Our target was the nucleoid-associated protein TBR22_10830 from Acidobacteriota, or possibly one domain of it. The site was a helical surface rich in methionine and glutamine, together with a hydrophobic loop at the end of the chain.

Here is the target sequence: MTKADQTGIPKAEGRMTKADEVQMNIQKMMQQAQQMQEKMQRQMAETVIEATAGGGLVSVKVNGAKQLLAITLDPEAVNKDDVEMLQDAILAAVQDAQRKADEKMNSTMSGMLGGLKLPGM

And here is the nanobody we started from: QVQLVESGGGLVQAGGSLRLSCAASGNNFFFSIRGWYRQTPGSQRELVATIFRRSGSDAGNTNYVDSVKGRFTISGDNAKNTVYLQMSSLKPEDTAVYYCNLLRFDGSTFKLEDYWGQGTQVTVSS

Structure prediction before any mutation:
Amino acid sequence: MTKADQTGIPKAEGRMTKADEVQMNIQKMMQQAQQMQEKMQRQMAETVIEATAGGGLVSVKVNGAKQLLAITLDPEAVNKDDVEMLQDAILAAVQDAQRKADEKMNSTMSGMLGGLKLPGM
Amino acid sequence: QVQLVESGGGLVQAGGSLRLSCAASGNNFFFSIRGWYRQTPGSQRELVATIFRRSGSDAGNTNYVDSVKGRFTISGDNAKNTVYLQMSSLKPEDTAVYYCNLLRFDGSTFKLEDYWGQGTQVTVSS
Repeated sequence: MTKADQTGIPKAEGRMTKADEVQMNIQKMMQQAQQMQEKMQRQMAETVIEATAGGGLVSVKVNGAKQLLAITLDPEAVNKDDVEMLQDAILAAVQDAQRKADEKMNSTMSGMLGGLKLPGM
Repeated sequence: QVQLVESGGGLVQAGGSLRLSCAASGNNFFFSIRGWYRQTPGSQRELVATIFRRSGSDAGNTNYVDSVKGRFTISGDNAKNTVYLQMSSLKPEDTAVYYCNLLRFDGSTFKLEDYWGQGTQVTVSS
């Protein structure tokens, strides 16, 4: 007779309700978001941001997760009679590197969102 | 750290109306789906309605299951970070515990987060 008669349980096409469509679109969006999350986790670990302060005498490196990787001091930055100036330069360099890391990670995510087709709901 | 606070359930006669609300904390996301689900004892939690929103948009894209379309309306108040389910022409078969859901891609952590409310009982008597 017809294919509809053959299904004791409606086939996927015969049972695709609005609820099924919405749930499928949510699942697709979750899969895409999970892929984006995984890529961002890799980018946070792999990206290195460098910043300087004190006229270039202090340099720091952070990764995309804002973890501090290195501090490099030119010997000319070191003055035992003014430790506060060195401390301020290091703090400034770290804060700048962390701000740049945030900007880089946000830019990377925005690029992925711009190219990613999320399910219309 | 996101808490969902549901309210508005109760007992109502068939043909009546109720308005459920679900307030959330936090507003930093790339996109979100707010939803209402319902569950009767012994059954799986079933979808009722959703509203999808991208960050920076006041507009949301809504979807409804067929059994409630035309009777229920999901809407949002972005200033209060609250979603509503206006239920009209209620039937005894709408009796269930109603749960709100927040699925969002967090803008600070870059993580997909899935939160559920505690549920609010809706009972429709004949």

Every structure and outcome I describe was computed, and none came from an assay. Residues are numbered sequentially along each chain, not by an antibody scheme.

At the start, the binder's CDR1 and CDR2 faced target residues such as Met29, Leu113 and Leu118, while CDR3 lay along the target from Met30 to Met40 and reached Met105 and Met109. Each round made two substitutions in the best design so far, which I'll call the template.

## Round 1: Phe31Trp and Arg54Tyr

What Phe31Trp and Arg54Tyr did, basically, was sharply reduce predicted binding. Phe31 in CDR1 had nestled among the target's Met29, Ala33, Leu113 and Leu118, while Arg54 in CDR2 only grazed the terminal loop. The variant could not be placed reliably, so we can only suspect that tryptophan was too bulky for that hollow.

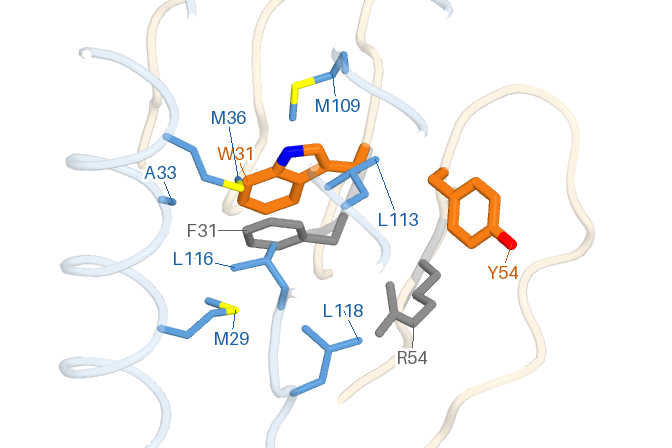
Phe31Trp and Arg54Tyr, with old side chains in gray, new ones in orange, and target residues including Met29, Leu113 and Leu118 in blue. Throughout, dashed lines are the polar contacts of just the one model drawn; only those that persist from model to model count as bonds in the text.

## Round 2: Ile33Arg and Thr50Ile

Once Ile33Arg and Thr50Ile were introduced, the nanobody was predicted to bind far more loosely. Ile33 in CDR1 had rested against the target's Met29 and Met121, and Thr50 in CDR2 had brushed its Val22 and Ile26. No dependable complex emerged, plausibly because a charged arginine is costly to bury between methionines.

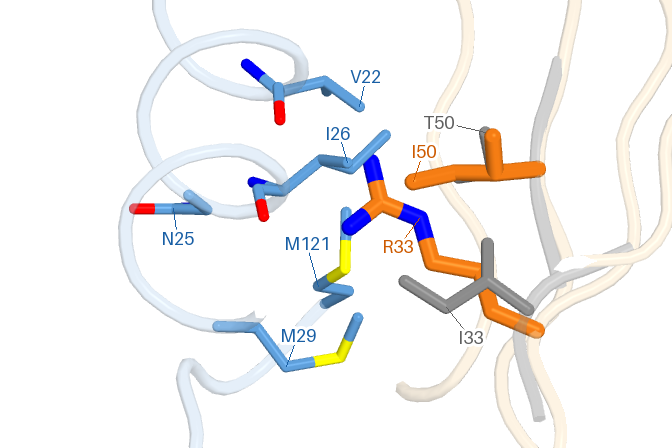
Ile33Arg and Thr50Ile, overlaid on the template's pose, near target Val22, Ile26, Met29 and Met121.

## Round 3: Arg54Thr and Phe105Tyr

Honestly, Arg54Thr with Phe105Tyr looked like a step backward in the predictions. Arg54 had little contact to lose, but Phe105 in CDR3 had lain against the target's Ala33, Met36, Gln37 and Met109. Tyrosine's hydroxyl may have been unwelcome on that mostly nonpolar patch, though the variant's placement was too uncertain to tell.

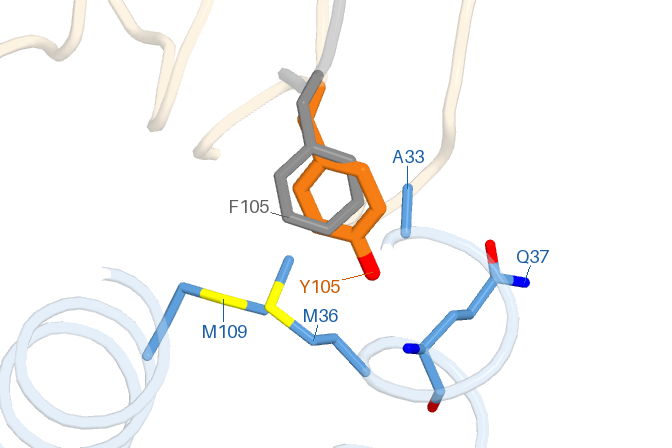
Phe105Tyr beside target Ala33, Met36, Gln37 and Met109.

## Round 4: Phe110Gly and Asp114Leu

What Phe110Gly and Asp114Leu did, both in CDR3, was cut predicted binding severely. Phe110 had covered the target's Met40, Met105 and Met109, whereas Asp114 had no lasting contact. No convincing bound arrangement remained. Flexible methionines mould well around an aromatic ring, so losing that ring was the likelier cause.

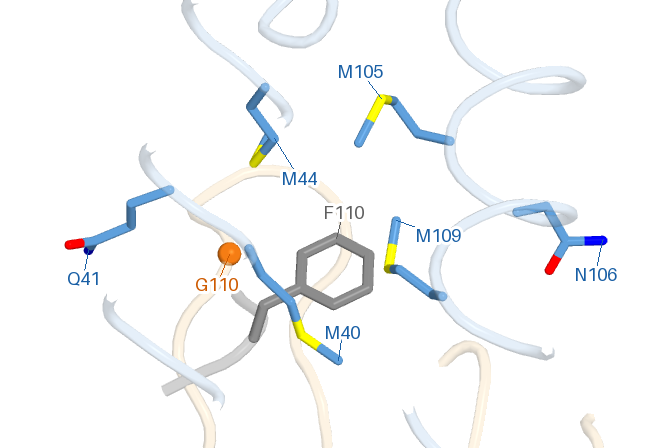
Phe110Gly among target Met40, Met44, Met105 and Met109.

## Round 5: Phe30Trp and Leu103Tyr

With Phe30Trp and Leu103Tyr in place, the nanobody was predicted to bind much more tightly, and this variant replaced the starting design as the template. In CDR1, Trp30 kept the old contacts with the target's Met109 and Leu113 and also reached Asn106. In CDR3, Tyr103 stayed on the target's Met30 but gave up Met29.

Elsewhere, the binder's Thr50, Lys111 and Leu112 settled against the target's Ile26, Gln41 and Gln37 respectively, while binder Asn61 left target Met121. Tryptophan's broader ring may have covered the helix better, but either substitution could have driven these shifts.

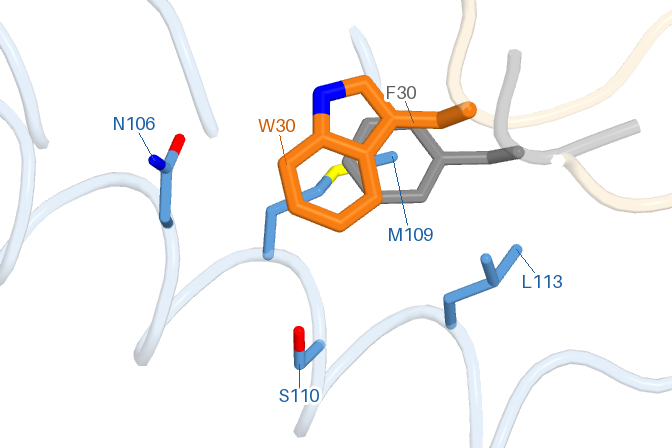
Phe30Trp beside target Asn106, Met109, Ser110 and Leu113.

## Round 6: Phe52Leu and Phe105Leu

Frankly, Phe52Leu with Phe105Leu looked like a large setback for computed binding. In CDR2, position 52 kept the target's Met29 and Met121 but lost Leu118. Position 105 let go of the target's Met36 and Gln37, holding only Met109, and binder Lys111 slipped off target Gln41. Leucine is hydrophobic too, but it apparently lacked the reach.

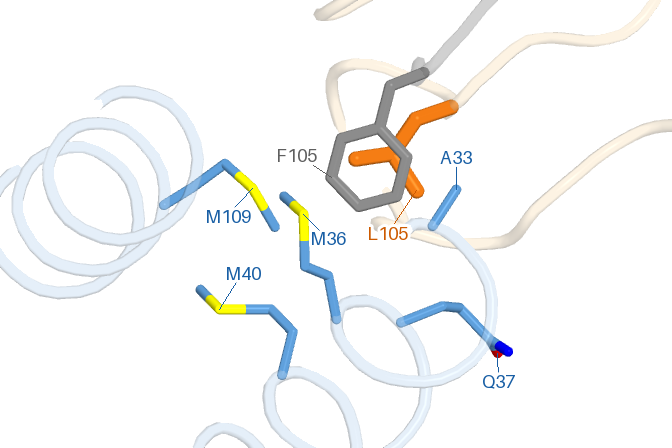
Phe105Leu near target Met36, Gln37, Met40 and Met109.

## Round 7: Arg54Lys and Lys111Arg

What Arg54Lys and Lys111Arg did was boost predicted binding, and both joined the template. By now Arg54 had been leaning on the target's Leu113, and lysine kept that contact while adding a hydrogen bond to its backbone. In CDR3, Arg111 likewise stayed against the target's Gln41 and gained a hydrogen bond to it. The charges were unchanged, so the benefit probably came from better placed hydrogen bond donors.

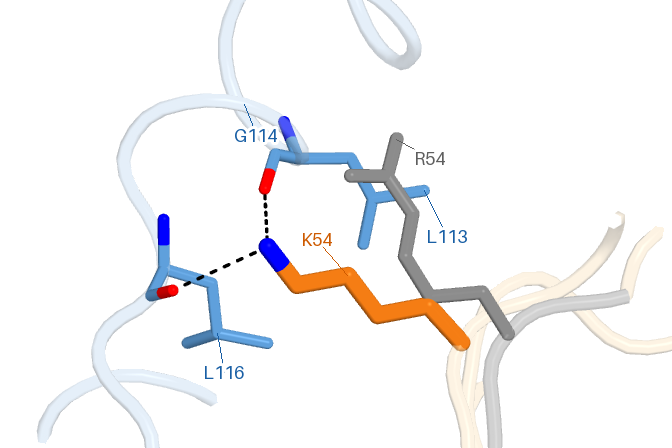
Arg54Lys next to target Leu113, Gly114 and Leu116.

## Round 8: Thr109Phe and Phe110Leu

Once Thr109Phe and Phe110Leu went into CDR3, the expected binding was far weaker. Both original residues had made backbone hydrogen bonds to the target's Gln41, and Phe110 had sat among its Met40, Met44, Met105 and Met109. The variant gave no trustworthy structure. Leucine may have underfilled that methionine cluster, or the new ring next door may have disturbed the loop.

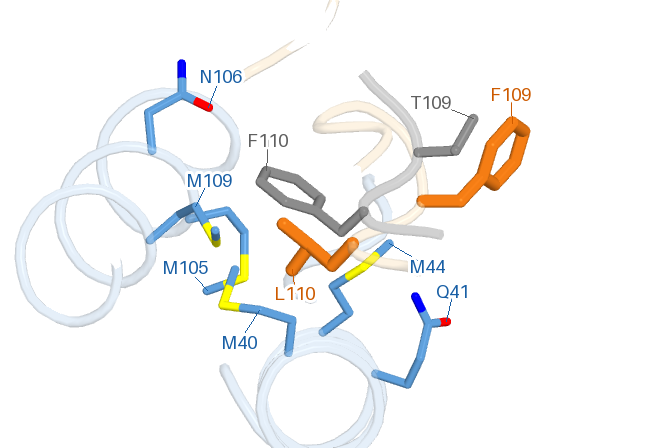
Thr109Phe and Phe110Leu, overlaid on the template's pose, near target Met40, Gln41, Met44 and Met105.

## Round 9: Trp30His and Ile33Lys

Trp30His with Ile33Lys looked, in the predictions, like a long step backward. Trp30 had spanned the target's Asn106, Met109 and Ser110, and Ile33 had touched its Met29. A smaller, more polar ring and a charged chain presumably spoiled this hydrophobic face of CDR1, although the new contacts could not be established.

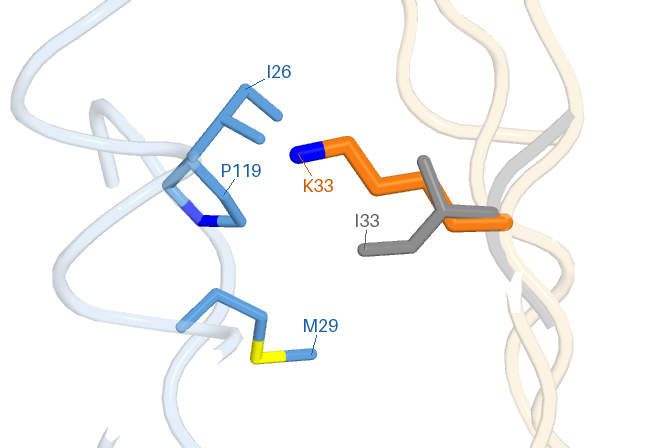
Ile33Lys, overlaid on the template's pose, near target Ile26, Met29 and Pro119.

## Round 10: Phe110Gly and Arg111Lys

What Phe110Gly and Arg111Lys did was greatly lower modelled binding. Glycine again took the ring out of the target's methionine cluster, and lysine replaced the arginine that had hydrogen bonded to target Gln41. As in round 4, the binder found no clear position, which pointed toward the substitution the two rounds shared.

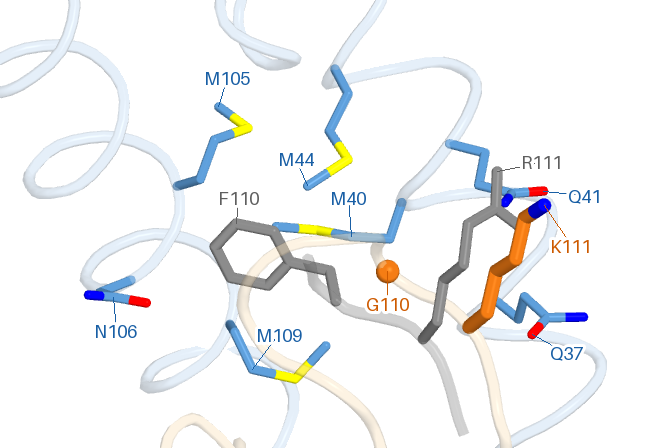
Phe110Gly and Arg111Lys with target Met40, Gln41, Met44 and Met105.

## Round 11: Phe105Trp and Phe110Lys

With Phe105Trp and Phe110Lys, the nanobody was expected to hold the target far more loosely. The two phenylalanines had covered adjoining patches that shared the target's Met109. Tryptophan may have crowded one patch while lysine brought a charge into the other, but there was no reliable complex to check this against.

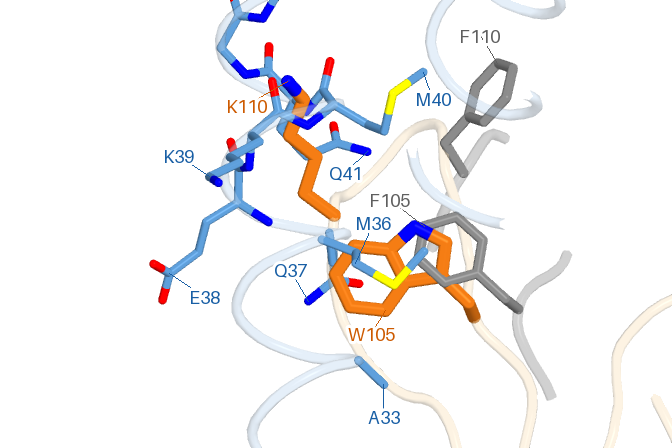
Phe105Trp and Phe110Lys, overlaid on the template's pose, near target Met36, Gln37, Met40 and Gln41.

## Round 12: Phe105Met and Thr109Ser

Honestly, Phe105Met with Thr109Ser looked like an improvement in predicted binding, and it became the template. Met105 of the binder kept phenylalanine's contacts with the target's Met36, Gln37 and Met109, and Ser109 kept the backbone hydrogen bond to target Gln41. Meanwhile, binder Phe52 lost target Leu118, and Phe110 lost its backbone bond to Gln41.

These contacts did not explain the gain. They did suggest that a long, flexible methionine could span a patch that the branched leucine of round 6 had not.

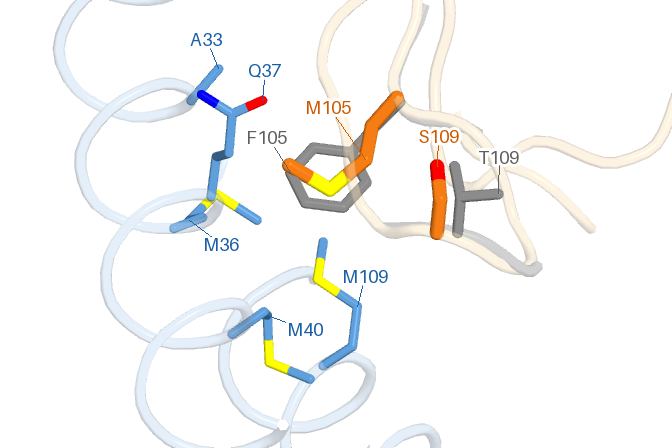
Phe105Met and Thr109Ser with target Met36, Gln37, Met40 and Met109.

## Round 13: Trp30Arg and Phe110Leu

What Trp30Arg and Phe110Leu did was reduce computed binding drastically. Both rings had pressed on the target's Met109, with Trp30 also covering its Asn106 and Ser110, and Phe110 the rest of the methionine cluster. The variant's position was unresolved, perhaps because neither replacement offered a broad nonpolar face.

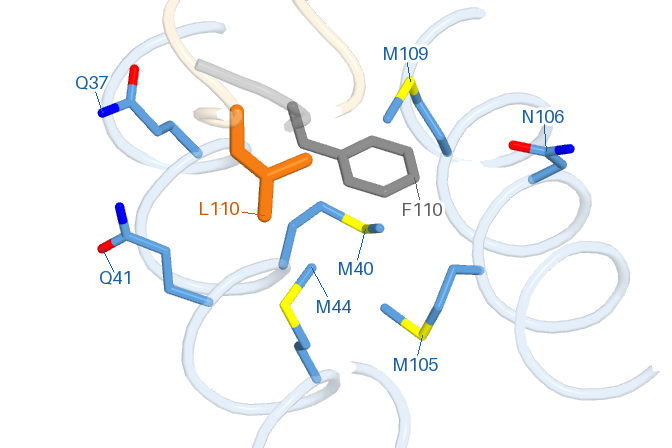
Phe110Leu among target Met40, Met44, Met105 and Met109.

## Round 14: Phe110Leu and Leu112Tyr

Once Phe110Leu and Leu112Tyr were made, predicted binding was much looser. Leu112 in CDR3 had fitted against the target's Ala33, Gln34 and Gln37, with a backbone hydrogen bond to Gln37. No credible complex showed what tyrosine did there. Still, Phe110Leu had now fared badly with three different partners, which implicated the loss of its ring.

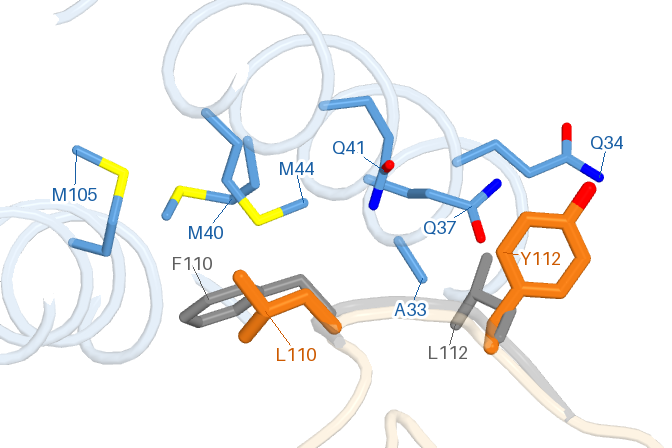
Phe110Leu and Leu112Tyr, overlaid on the template's pose, near target Gln34, Gln37, Met40 and Met44.

## Round 15: Arg111Lys and Leu112Phe

Arg111Lys with Leu112Phe looked like a step backward for modelled binding, so neither was kept. Lys111 only skimmed the target's Gln37 and Gln41, without arginine's hydrogen bond. Phe112 retained the target's Ala33 and the backbone bond to Gln37, but traded packing against Gln34 and Gln37 for Met30.

The target's Met36 passed from binder Met105 to Phe31, and its Leu118 gained contacts from binder Phe52 and Asn61. Those additions apparently did not repay the losses along the glutamines.

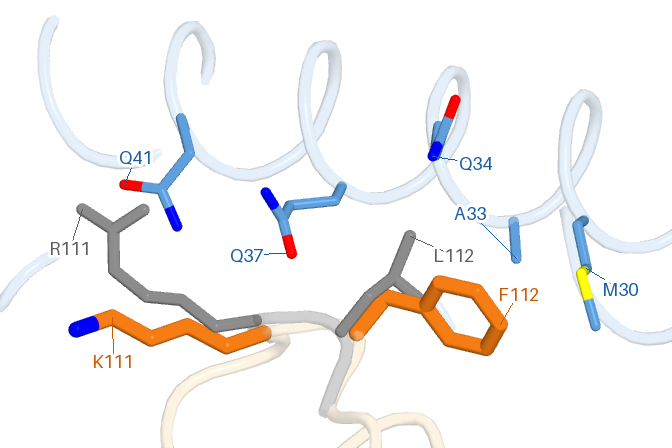
Arg111Lys and Leu112Phe beside target Met30, Ala33, Gln34, Gln37 and Gln41.

## What this target wants

The best design overall came from round 12. It carried Phe30Trp, Arg54Lys, Leu103Tyr, Phe105Met, Thr109Ser and Lys111Arg, had a confidently modelled interface, and was predicted to bind far better than the start.

Here is its sequence: QVQLVESGGGLVQAGGSLRLSCAASGNNFWFSIRGWYRQTPGSQRELVATIFRKSGSDAGNTNYVDSVKGRFTISGDNAKNTVYLQMSSLKPEDTAVYYCNLYRMDGSSFRLEDYWGQGTQVTVSS

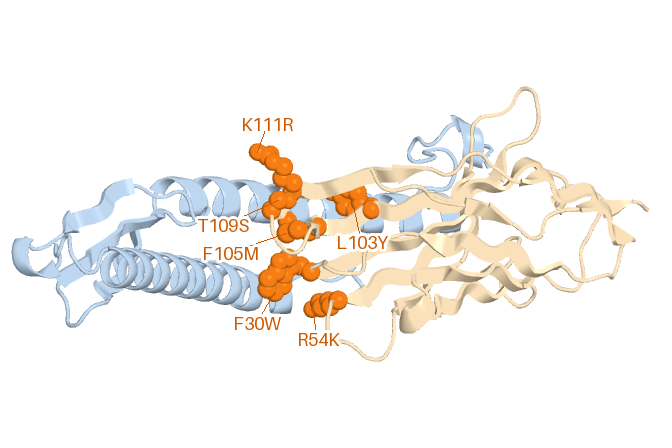
The whole final complex, with the target in pale blue, the binder in pale orange, and side chains that differ from the start as orange spheres.

So what should you take home? Because the substitutions came in pairs, each lesson about a single position is an inference. Above all, the predictions favored covering the target's methionines and leucines with well fitted hydrophobic side chains. On the binder, that meant aromatic rings at Trp30, Phe31, Phe52, Tyr103 and especially Phe110, aliphatic chains at Ile33 and Leu112, and a flexible methionine at 105.

Around that core, they favored hydrogen bonds: Lys54 to the target's backbone at Leu113, Gly114 and Leu116, Arg111 to its Gln41, and the backbones of Ser109 and Leu112 to its Gln41 and Gln37.

They argued against charges at binder positions 30, 33 and 110, smaller side chains at 52 and 110, extra bulk at 31 and 112, and leucine, tyrosine or tryptophan at 105. On this surface, the favored side chains were those with the reach and shape to match their own patch.